The target was an HP0268 domain-containing protein from Helicobacter.

Target sequence: MDFKLAKSTSQSAETTITLKEIQESVKDQEKFFYFSNENNHKDLLKIVEQFNKSGRSAYLREAKFGLDEKEYIYELHII

Starting nanobody binder, numbered sequentially along the chain: QVKLEESGGGLVQAGGSLRLSCAASGRSIITFNFGWFRQTPGKERELVAAILATNYFTHYADSVKGRFTISRDNAKSTVYLQMNSLKPEDTAVYYCAAADTRTGDGYWGPGTQVTVSS

Here is the predicted structure of the unmutated complex.
């Protein structure tokens, strides 16, 4: 399953990431990931569940930029 | 409790550049996410760029195609939008917006006009 990352630069390329790539990127470190709001919320929660099963804390929330409820990205914080 | 005021708008020829500033007053902005939005008559406001309090992560709309850069200076309580390679379709009122990540409170500035002539 591929998750769509939030566009983090002024470049136009879209990027996806898998759970395995997330796990390999995190290793033992605290890390943040940012996902497009085009992802299914329940699918992103599966990432949280996998880290919790491995004994790590993970939190998923919506990061908002003002009063516009339609414009947000997901923030995944792995401790 | 937070007041936002945009500046730096104006008339510019296509291919030119402008730098917008958003001055925030009333409170420290360290816990605020910021966004730049724009609106043309008859259309809804659209997100252009955002910068988070956490990690200063930046996010951009597809429509700016590597031309715009958002940044923040917490010490000066100011957020910037560097707009390069401007096109007539970038003509709009540009709004600074803020969201307090602790309370969920949101704020808008009054906007600044950007006009790009062909």
């Amino acid at each position: 399953m591929d998750f769509k990352l939030a566009k983090s630069t002024s470049q136009s390329a879209e990027t996806t990431i898998t759970l395995k790539e997330i796990q390999e990127s995190v290793k033992d470190q605290e890390k943040f990931f940012y996902f497009s709001n085009e992802n299914n919320h329940k699918d992103l929660l599966k990432i949280v569940e996998q880290f919790n099963k491995s004994g790590r804390s993970a939190y998923l929330r919506e990061a908002k930029f003002g009063l516009d409820e339609k414009e947000y990205i997901y923030e995944l914080h792995i401790i | 409790q937070v007041k936002l005021e945009e500046s730096g708008g104006g008339l510019v020829q296509a291919g030119g550049s402008l730098r917008l500033s958003c001055a925030a007053s009333g409170r420290s902005i360290i816990t605020f996410n910021f966004g730049w939005f724009r609106q043309t008559p008859g259309k809804e406001r659209e997100l252009v760029a955002a910068i988070l309090a956490t990690n200063y992560f930046t996010h951009y709309a597809d429509s700016v195609k590597g031309r715009f850069t958002i940044s923040r200076d917490n010490a000066k309580s100011t957020v910037y939008l560097q707009m390069n390679s401007l096109k007539p379709e970038d003509t709009a009122v540009y709004y600074c917006a803020a969201a307090d990540t602790r309370t969920g409170d949101g704020y808008w500035g009054p906007g600044t006009q950007v006009t790009v002539s062909s």

All structures and binding outcomes described here were computed rather than measured.

## Candidate 1

Following p.Leu52Ile and p.Ala53Asn in CDR2, the complex was predicted to be more stable. Leu52 had rested against the target's Tyr34, Ala63 and Phe65, whereas the branched Ile52 met Ala63 and Ile73. Asn53 just reached the target's Arg61, where alanine had made no steady contact.

Nearby, the binder's Gly35 gained a backbone hydrogen bond with target Phe65, although some framework packing was lost. Better overall seating may explain the gain, but neither mutation could be credited alone. This candidate became the parent sequence.

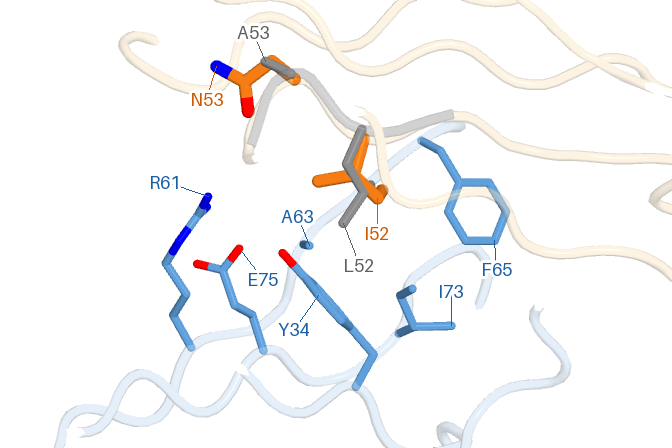
p.Leu52Ile and p.Ala53Asn near target Tyr34, Arg61, Ala63, Phe65 and Ile73, with old side chains in gray, new ones in orange and target residues in blue. Throughout, dashed lines are the polar contacts of just the one model drawn; a bond that most other predictions lack is treated as absent in the text.

## Candidate 2

With p.Thr54Ser and p.Phe57Gln in CDR2, predicted binding was far weaker than for the parent sequence. Thr54 had packed against the target's Phe32 and Glu75 and hydrogen-bonded to Tyr34 and Glu75, while Phe57 had covered Ala6, Ser8, Tyr34 and Ile73. The candidate could not be placed reliably on the target. Losing a methyl group and an aromatic ring probably removed useful nonpolar surface.

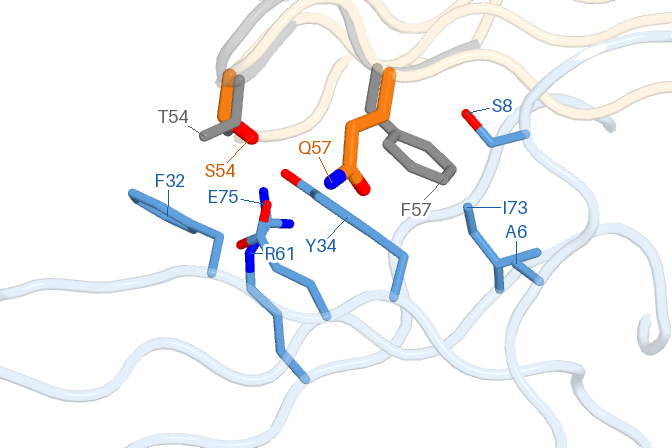
p.Thr54Ser and p.Phe57Gln laid onto the parent's pose, near target Phe32, Tyr34, Ile73 and Glu75.

## Candidate 3

Together, p.Phe57Leu in CDR2 and p.Ala98Gly in CDR3 made the nanobody bind far worse in the prediction. No dependable pose emerged. Leucine kept position 57 hydrophobic but lacked the broad ring that had lain against the target's Tyr34 and Ile73. Ala98 had only grazed target Leu67, though glycine could also have loosened the base of CDR3.

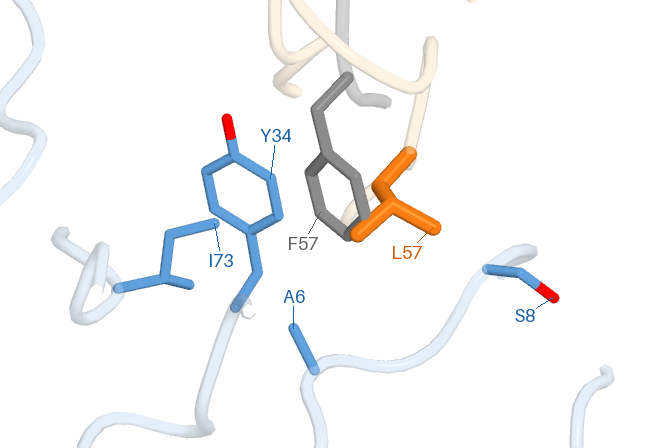
p.Phe57Leu beside target Ala6, Ser8, Tyr34 and Ile73.

## Candidate 4

The CDR3 mutations p.Ala97Leu and p.Gly106Asp yielded a binder expected to grip the target far less firmly than the parent sequence. Both original residues had brushed the target's Leu67, and Ala97 also lay near Phe65 and Gly66. The new binding geometry was uncertain, but added bulk or charge may have been hard to accommodate against this loop.

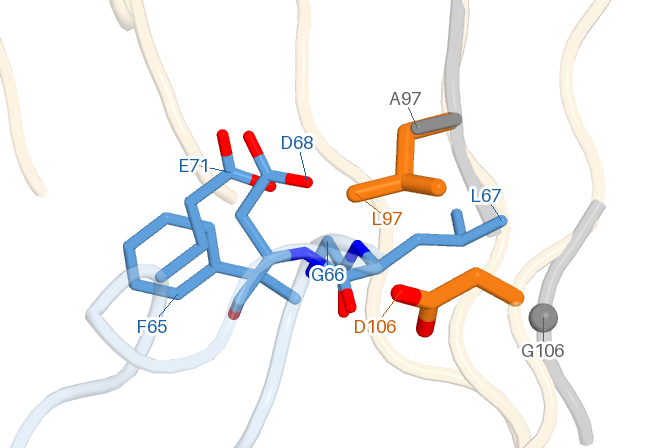
p.Ala97Leu and p.Gly106Asp laid onto the parent's pose, near target Phe65, Gly66 and Leu67.

## Candidate 5

Following p.Thr54Asp and p.Phe57Met, the modelled complex was far less stable, with no trustworthy pose. Aspartate would have put a negative charge where Thr54 had hydrogen-bonded to the target's acidic Glu75. Flexible methionine may also have been a poor substitute for the flat Phe57 ring. Either change could have been responsible.

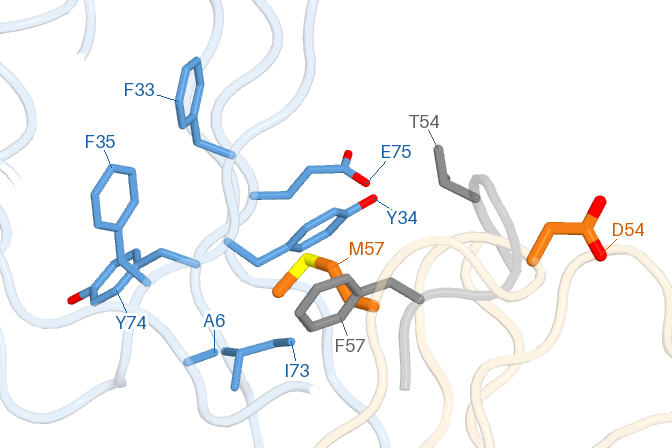
p.Thr54Asp and p.Phe57Met laid onto the parent's pose, near target Tyr34, Ile73 and Glu75.

## Candidate 6

With p.Ile52Glu and p.Thr58Ser in CDR2, binding was computed to be much weaker than for the parent sequence. Ile52 had sat against the target's nonpolar Ala63 and Ile73, a costly place to bury a charge. Serine retained a hydroxyl like the one Thr58 had offered to the backbone of target Ser8. Glutamate therefore seemed the likelier cause, though there was no reliable pose to confirm it.

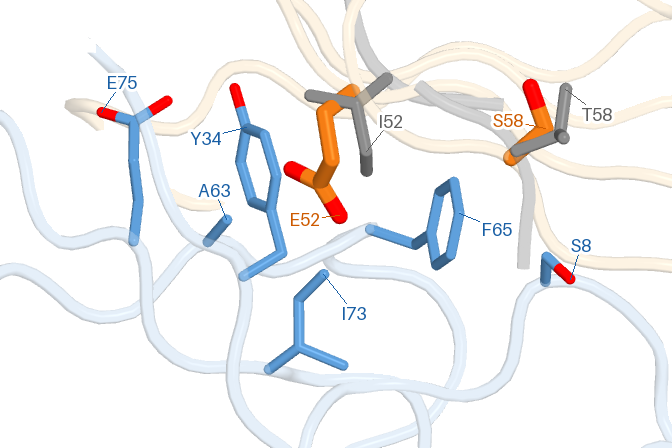
p.Ile52Glu and p.Thr58Ser near target Ser8, Ala63 and Ile73.

## Candidate 7

On its own, p.Thr54Arg made the nanobody a worse predicted binder. Arg54 kept the packing against the target's Phe32 and replaced threonine's hydrogen bonds with a salt bridge to Glu75, but it also came close to the positively charged Arg61. Elsewhere, the binder's Gly35 lost its backbone bond to target Phe65. Repulsion and altered seating apparently outweighed the new ion pair.

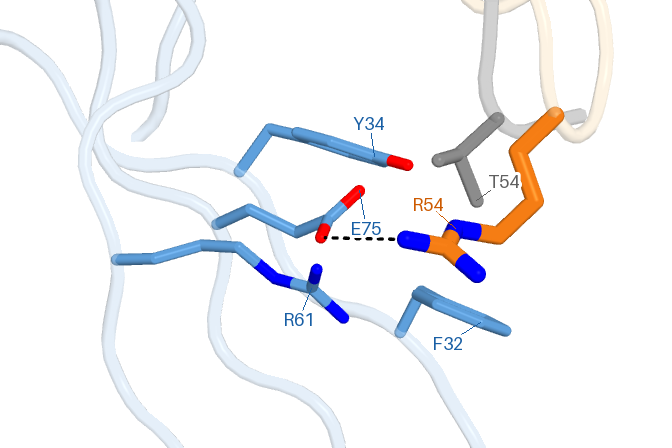
p.Thr54Arg among target Phe32, Tyr34, Arg61 and Glu75.

## Candidate 8

In CDR3, p.Thr101Asp yielded a binder predicted to hold the target more firmly than the parent sequence. Thr101 had made only glancing contact with the target's Arg61, whereas Asp101 formed a salt bridge with it. No other contacts changed, so this charge pairing was the likely source of the gain. The mutation was carried forward.

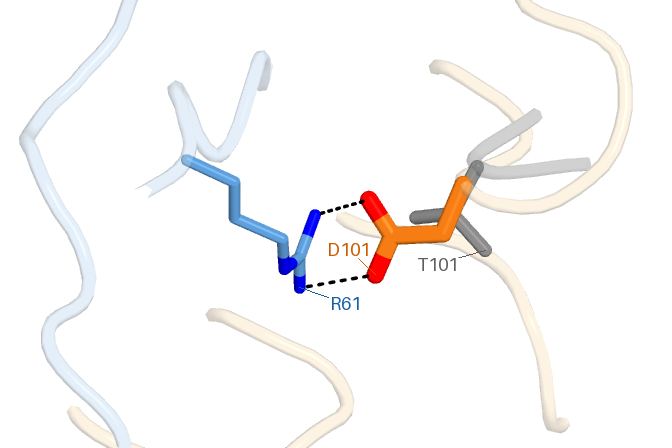
p.Thr101Asp beside target Arg61.

## Candidate 9

Following p.Tyr56Gly and p.Thr58Arg in CDR2, the computed complex was more stable. Neither tyrosine nor glycine at position 56 touched the target steadily. Arg58 gave up threonine's hydrogen bond to the backbone of target Ser8 and merely skimmed Lys7, Ser8 and Thr9.

The mutated residues' own contacts did not explain the result. The binder's Ile52 and Asp62 did gain packing against target Tyr34 and Lys7, respectively, hinting at a small readjustment. Both mutations joined the parent sequence.

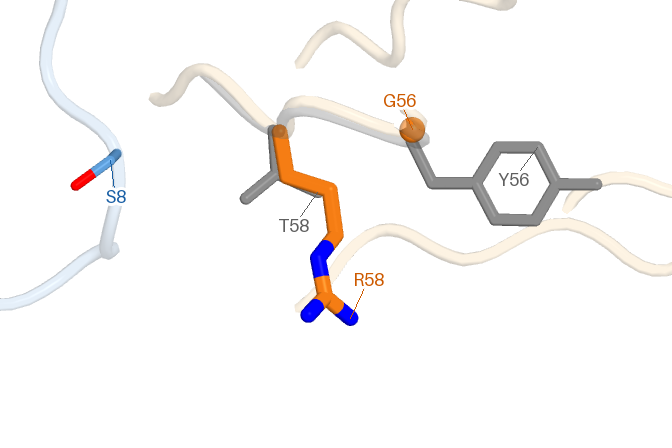
p.Tyr56Gly and p.Thr58Arg with target Ser8.

## Candidate 10

With p.Thr54Ile and p.His59Ile in CDR2, predicted binding was far weaker than for the parent sequence. Ile54 still touched the target's Phe32 but could not make threonine's hydrogen bonds, which by then reached Arg61 and Glu75. Ile59 kept histidine's packing against target Phe65 and Ile73 but lost its contacts with Ala6 and Lys7, including a hydrogen bond to the Lys7 backbone. Together, these losses suggested that nonpolar packing could not replace the polar anchors.

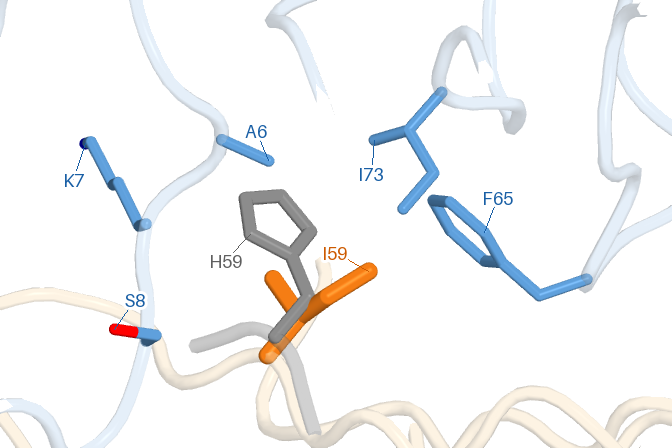
p.His59Ile near target Ala6, Lys7, Phe65 and Ile73.

## Candidate 11

The pair p.Ile52Met and p.Asp101Glu made the nanobody bind worse in the model. Met52 kept contact with the target's Ile73 but traded Tyr34 and Ala63 for Phe65, and the binder's Asn55 came away from target Phe32. Glu101 preserved the salt bridge with target Arg61 and added a hydrogen bond to the Lys64 backbone. Poorer CDR2 packing was thus the more plausible cause, although the mutations were not tested separately.

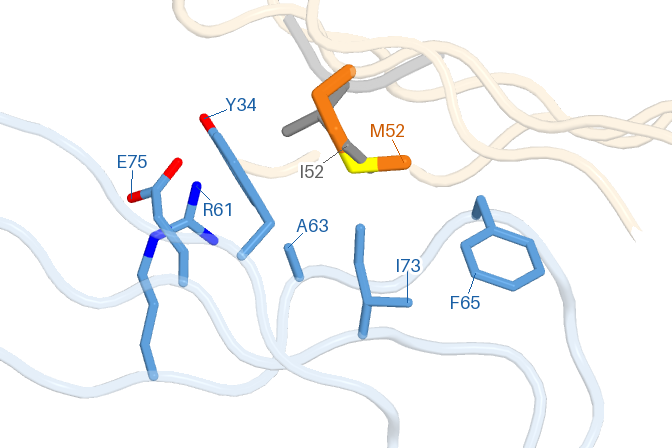
p.Ile52Met near target Tyr34, Ala63, Phe65 and Ile73.

## Candidate 12

Combining p.Phe57Leu with p.Gly104Ser in CDR3 yielded a binder with a far looser predicted grip than the parent sequence, and no convincing pose. Gly104 had only skirted the target's Lys64, while Phe57 had packed against Ala6, Ser8, Tyr34 and Ile73. Leu57 had now fared badly alongside different partner mutations, strengthening the suspicion that the ring mattered.

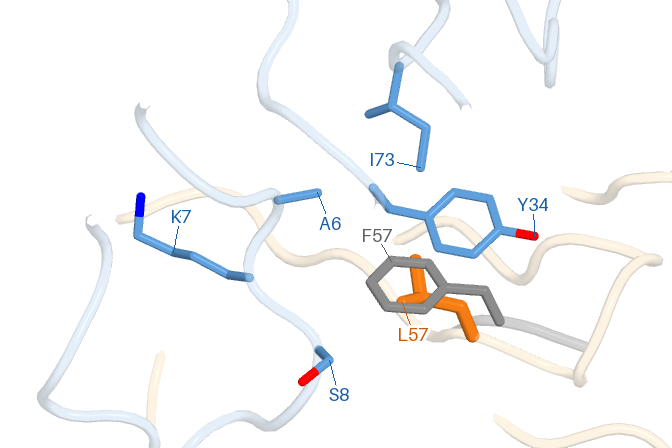
p.Phe57Leu near target Ala6, Lys7, Ser8, Tyr34 and Ile73.

## Candidate 13

Following p.Phe34Ile and p.Gly35Glu in CDR1, the complex was expected to be much less stable. The binder's Phe34 had touched target Phe65 only lightly, but Gly35 had been hydrogen-bonded to it, backbone to backbone. Such a close approach may have left no room for a long, charged side chain, though the candidate's pose was too uncertain to tell.

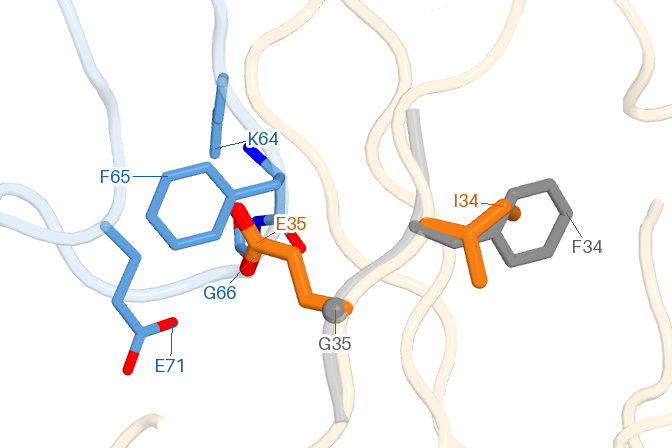
p.Phe34Ile and p.Gly35Glu laid onto the parent's pose, near target Lys64, Phe65 and Gly66.

## Candidate 14

With p.Asn33Leu and p.Gly35Ser in CDR1, modelled binding was far weaker than for the parent sequence, and no reliable pose was found. Asn33 had packed against the target's Lys64 and Phe65 and hydrogen-bonded to the Lys64 backbone. Leucine may have fitted poorly there, or even serine may have been too large to replace Gly35 beside target Phe65.

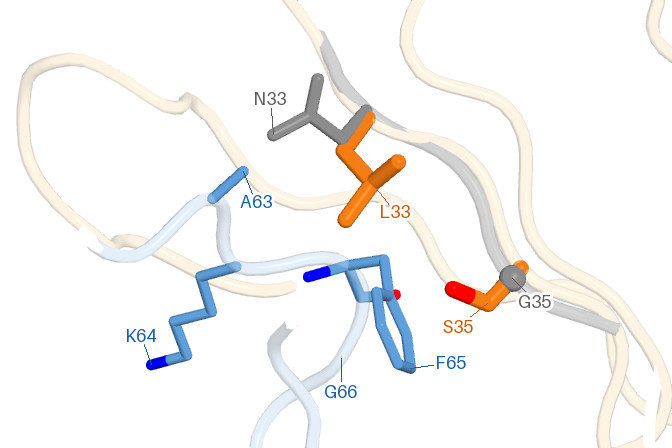
p.Asn33Leu and p.Gly35Ser laid onto the parent's pose, near target Ala63, Lys64 and Phe65.

## Candidate 15

The reversion p.Arg58Thr made the nanobody a poorer predicted binder. Threonine restored the hydrogen bond to the backbone of target Ser8, replacing arginine's faint contacts with Lys7, Ser8 and Thr9. This isolated a preference for Arg58 in this parent sequence, which the contacts did not explain. Whether Gly56 also helped remained unknown.

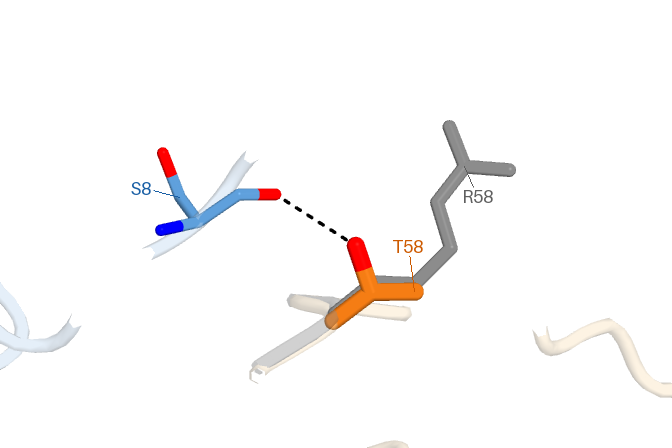
p.Arg58Thr beside target Ser8.

## Candidate 16

In CDR1, p.Asn33Ser and p.Phe34Val yielded a binder computed to grip more firmly than the parent sequence. Ser33 kept its packing against the target's Phe65 but gave up asparagine's contacts with Lys64, including the hydrogen bond. Val34, like phenylalanine before it, only brushed Phe65.

Elsewhere, the binder's Asn53 gained a hydrogen bond to target Arg61, Ala99 met Gly66, and Asp101 packed against Lys64. The smaller side chains may have let neighboring loops settle closer. Both mutations were carried forward.

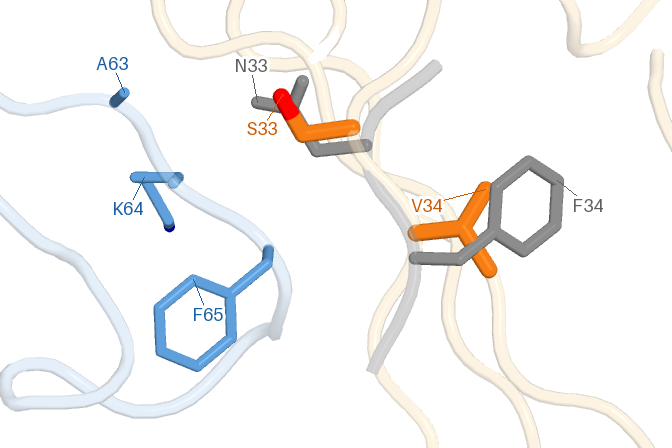
p.Asn33Ser and p.Phe34Val near target Ala63, Lys64 and Phe65.

## Candidate 17

Following p.Ala97Asp in CDR3, the predicted complex was less stable. Alanine had lightly touched the target's Phe65, Gly66 and Leu67. Aspartate packed against Leu67 but brought its negative charge near Glu71, and the binder's Ala99 and Asp101 lost their recent packing against target Gly66 and Lys64. Repulsion and extra bulk probably nudged CDR3 away.

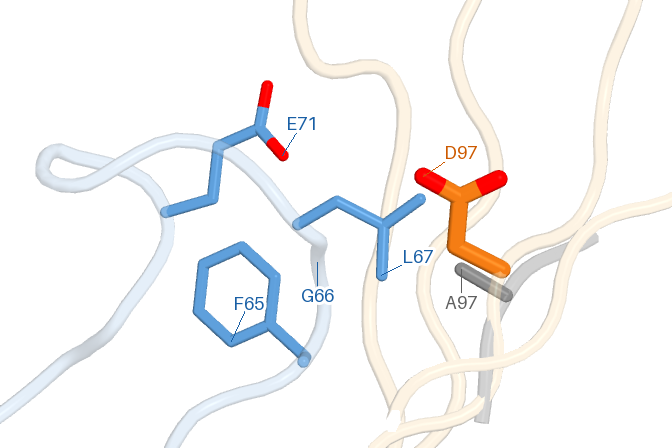
p.Ala97Asp near target Phe65, Gly66, Leu67 and Glu71.

## Candidate 18

With p.Phe57Val and p.His59Thr in CDR2, binding was predicted to be far weaker than for the parent sequence, and the pose was unresolved. The original rings had together covered the target's Ala6, Lys7, Ser8, Tyr34, Phe65 and Ile73. Shorter side chains probably left this surface underfilled and put the hydrogen bond to the Lys7 backbone out of reach.

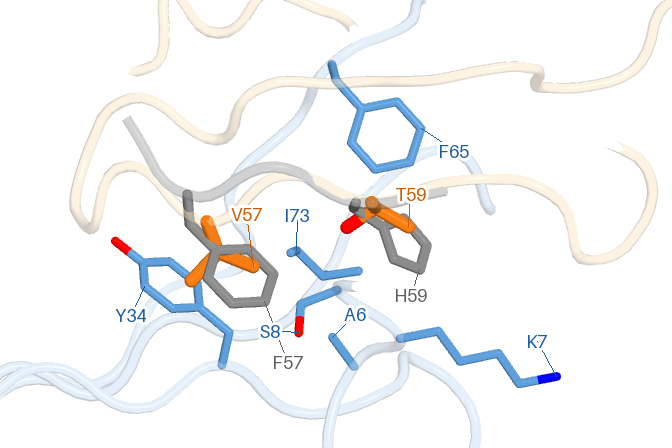
p.Phe57Val and p.His59Thr laid onto the parent's pose, near target Ala6, Lys7, Tyr34, Phe65 and Ile73.

## What the predictions favored

Candidate 16 was the best design, with a confidently modelled interface and far better predicted binding than the starting nanobody. It carried p.Asn33Ser, p.Phe34Val, p.Leu52Ile, p.Ala53Asn, p.Tyr56Gly, p.Thr58Arg and p.Thr101Asp.

Final sequence: QVKLEESGGGLVQAGGSLRLSCAASGRSIITFSVGWFRQTPGKERELVAAIINTNGFRHYADSVKGRFTISRDNAKSTVYLQMNSLKPEDTAVYYCAAADDRTGDGYWGPGTQVTVSS

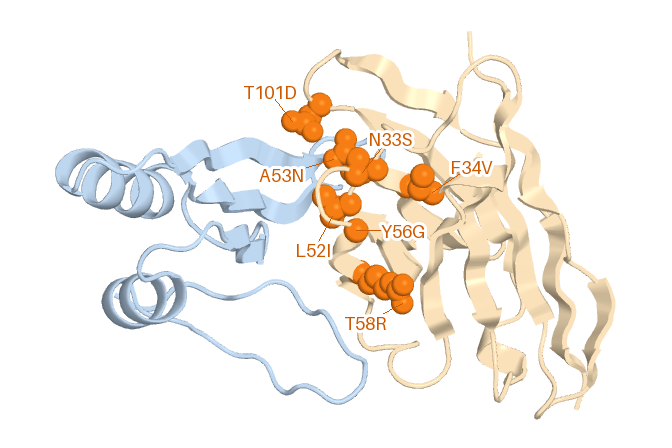
The whole final complex, with the target in pale blue, the binder in pale orange and side chains that differ from the start as orange spheres.

The predictions favored a close fit around the target's Phe65–Leu67 loop. Small binder residues (Ser33, Gly35, Ala97 and Ala99) lay along it, while framework residues Phe37, Leu47 and Trp108 supplied larger nonpolar surfaces.

Over the target's Tyr34 and Ile73, they favored a branched hydrophobic residue at binder position 52 and an aromatic ring at 57. Every candidate lacking Phe57 fared far worse, although each also carried another mutation. The binder's His59 and Tyr60 backbone anchored target Lys7, aided by a salt bridge from Asp62, and Arg58 was preferred over threonine for unclear reasons.

The target's Arg61 was best served by an acidic residue at binder position 101, with Asn53 as a further polar partner. Between the opposite charges of target Arg61 and Glu75, the small, neutral Thr54 could hydrogen-bond to both.

The changes to avoid, as far as the predictions showed, were a charge at binder position 52 or 54, a side chain at 35, extra bulk or negative charge at 97, and loss of the rings at 57 and 59. An added hydrogen bond or salt bridge was no guarantee of better predicted binding, particularly when neighboring contacts were lost.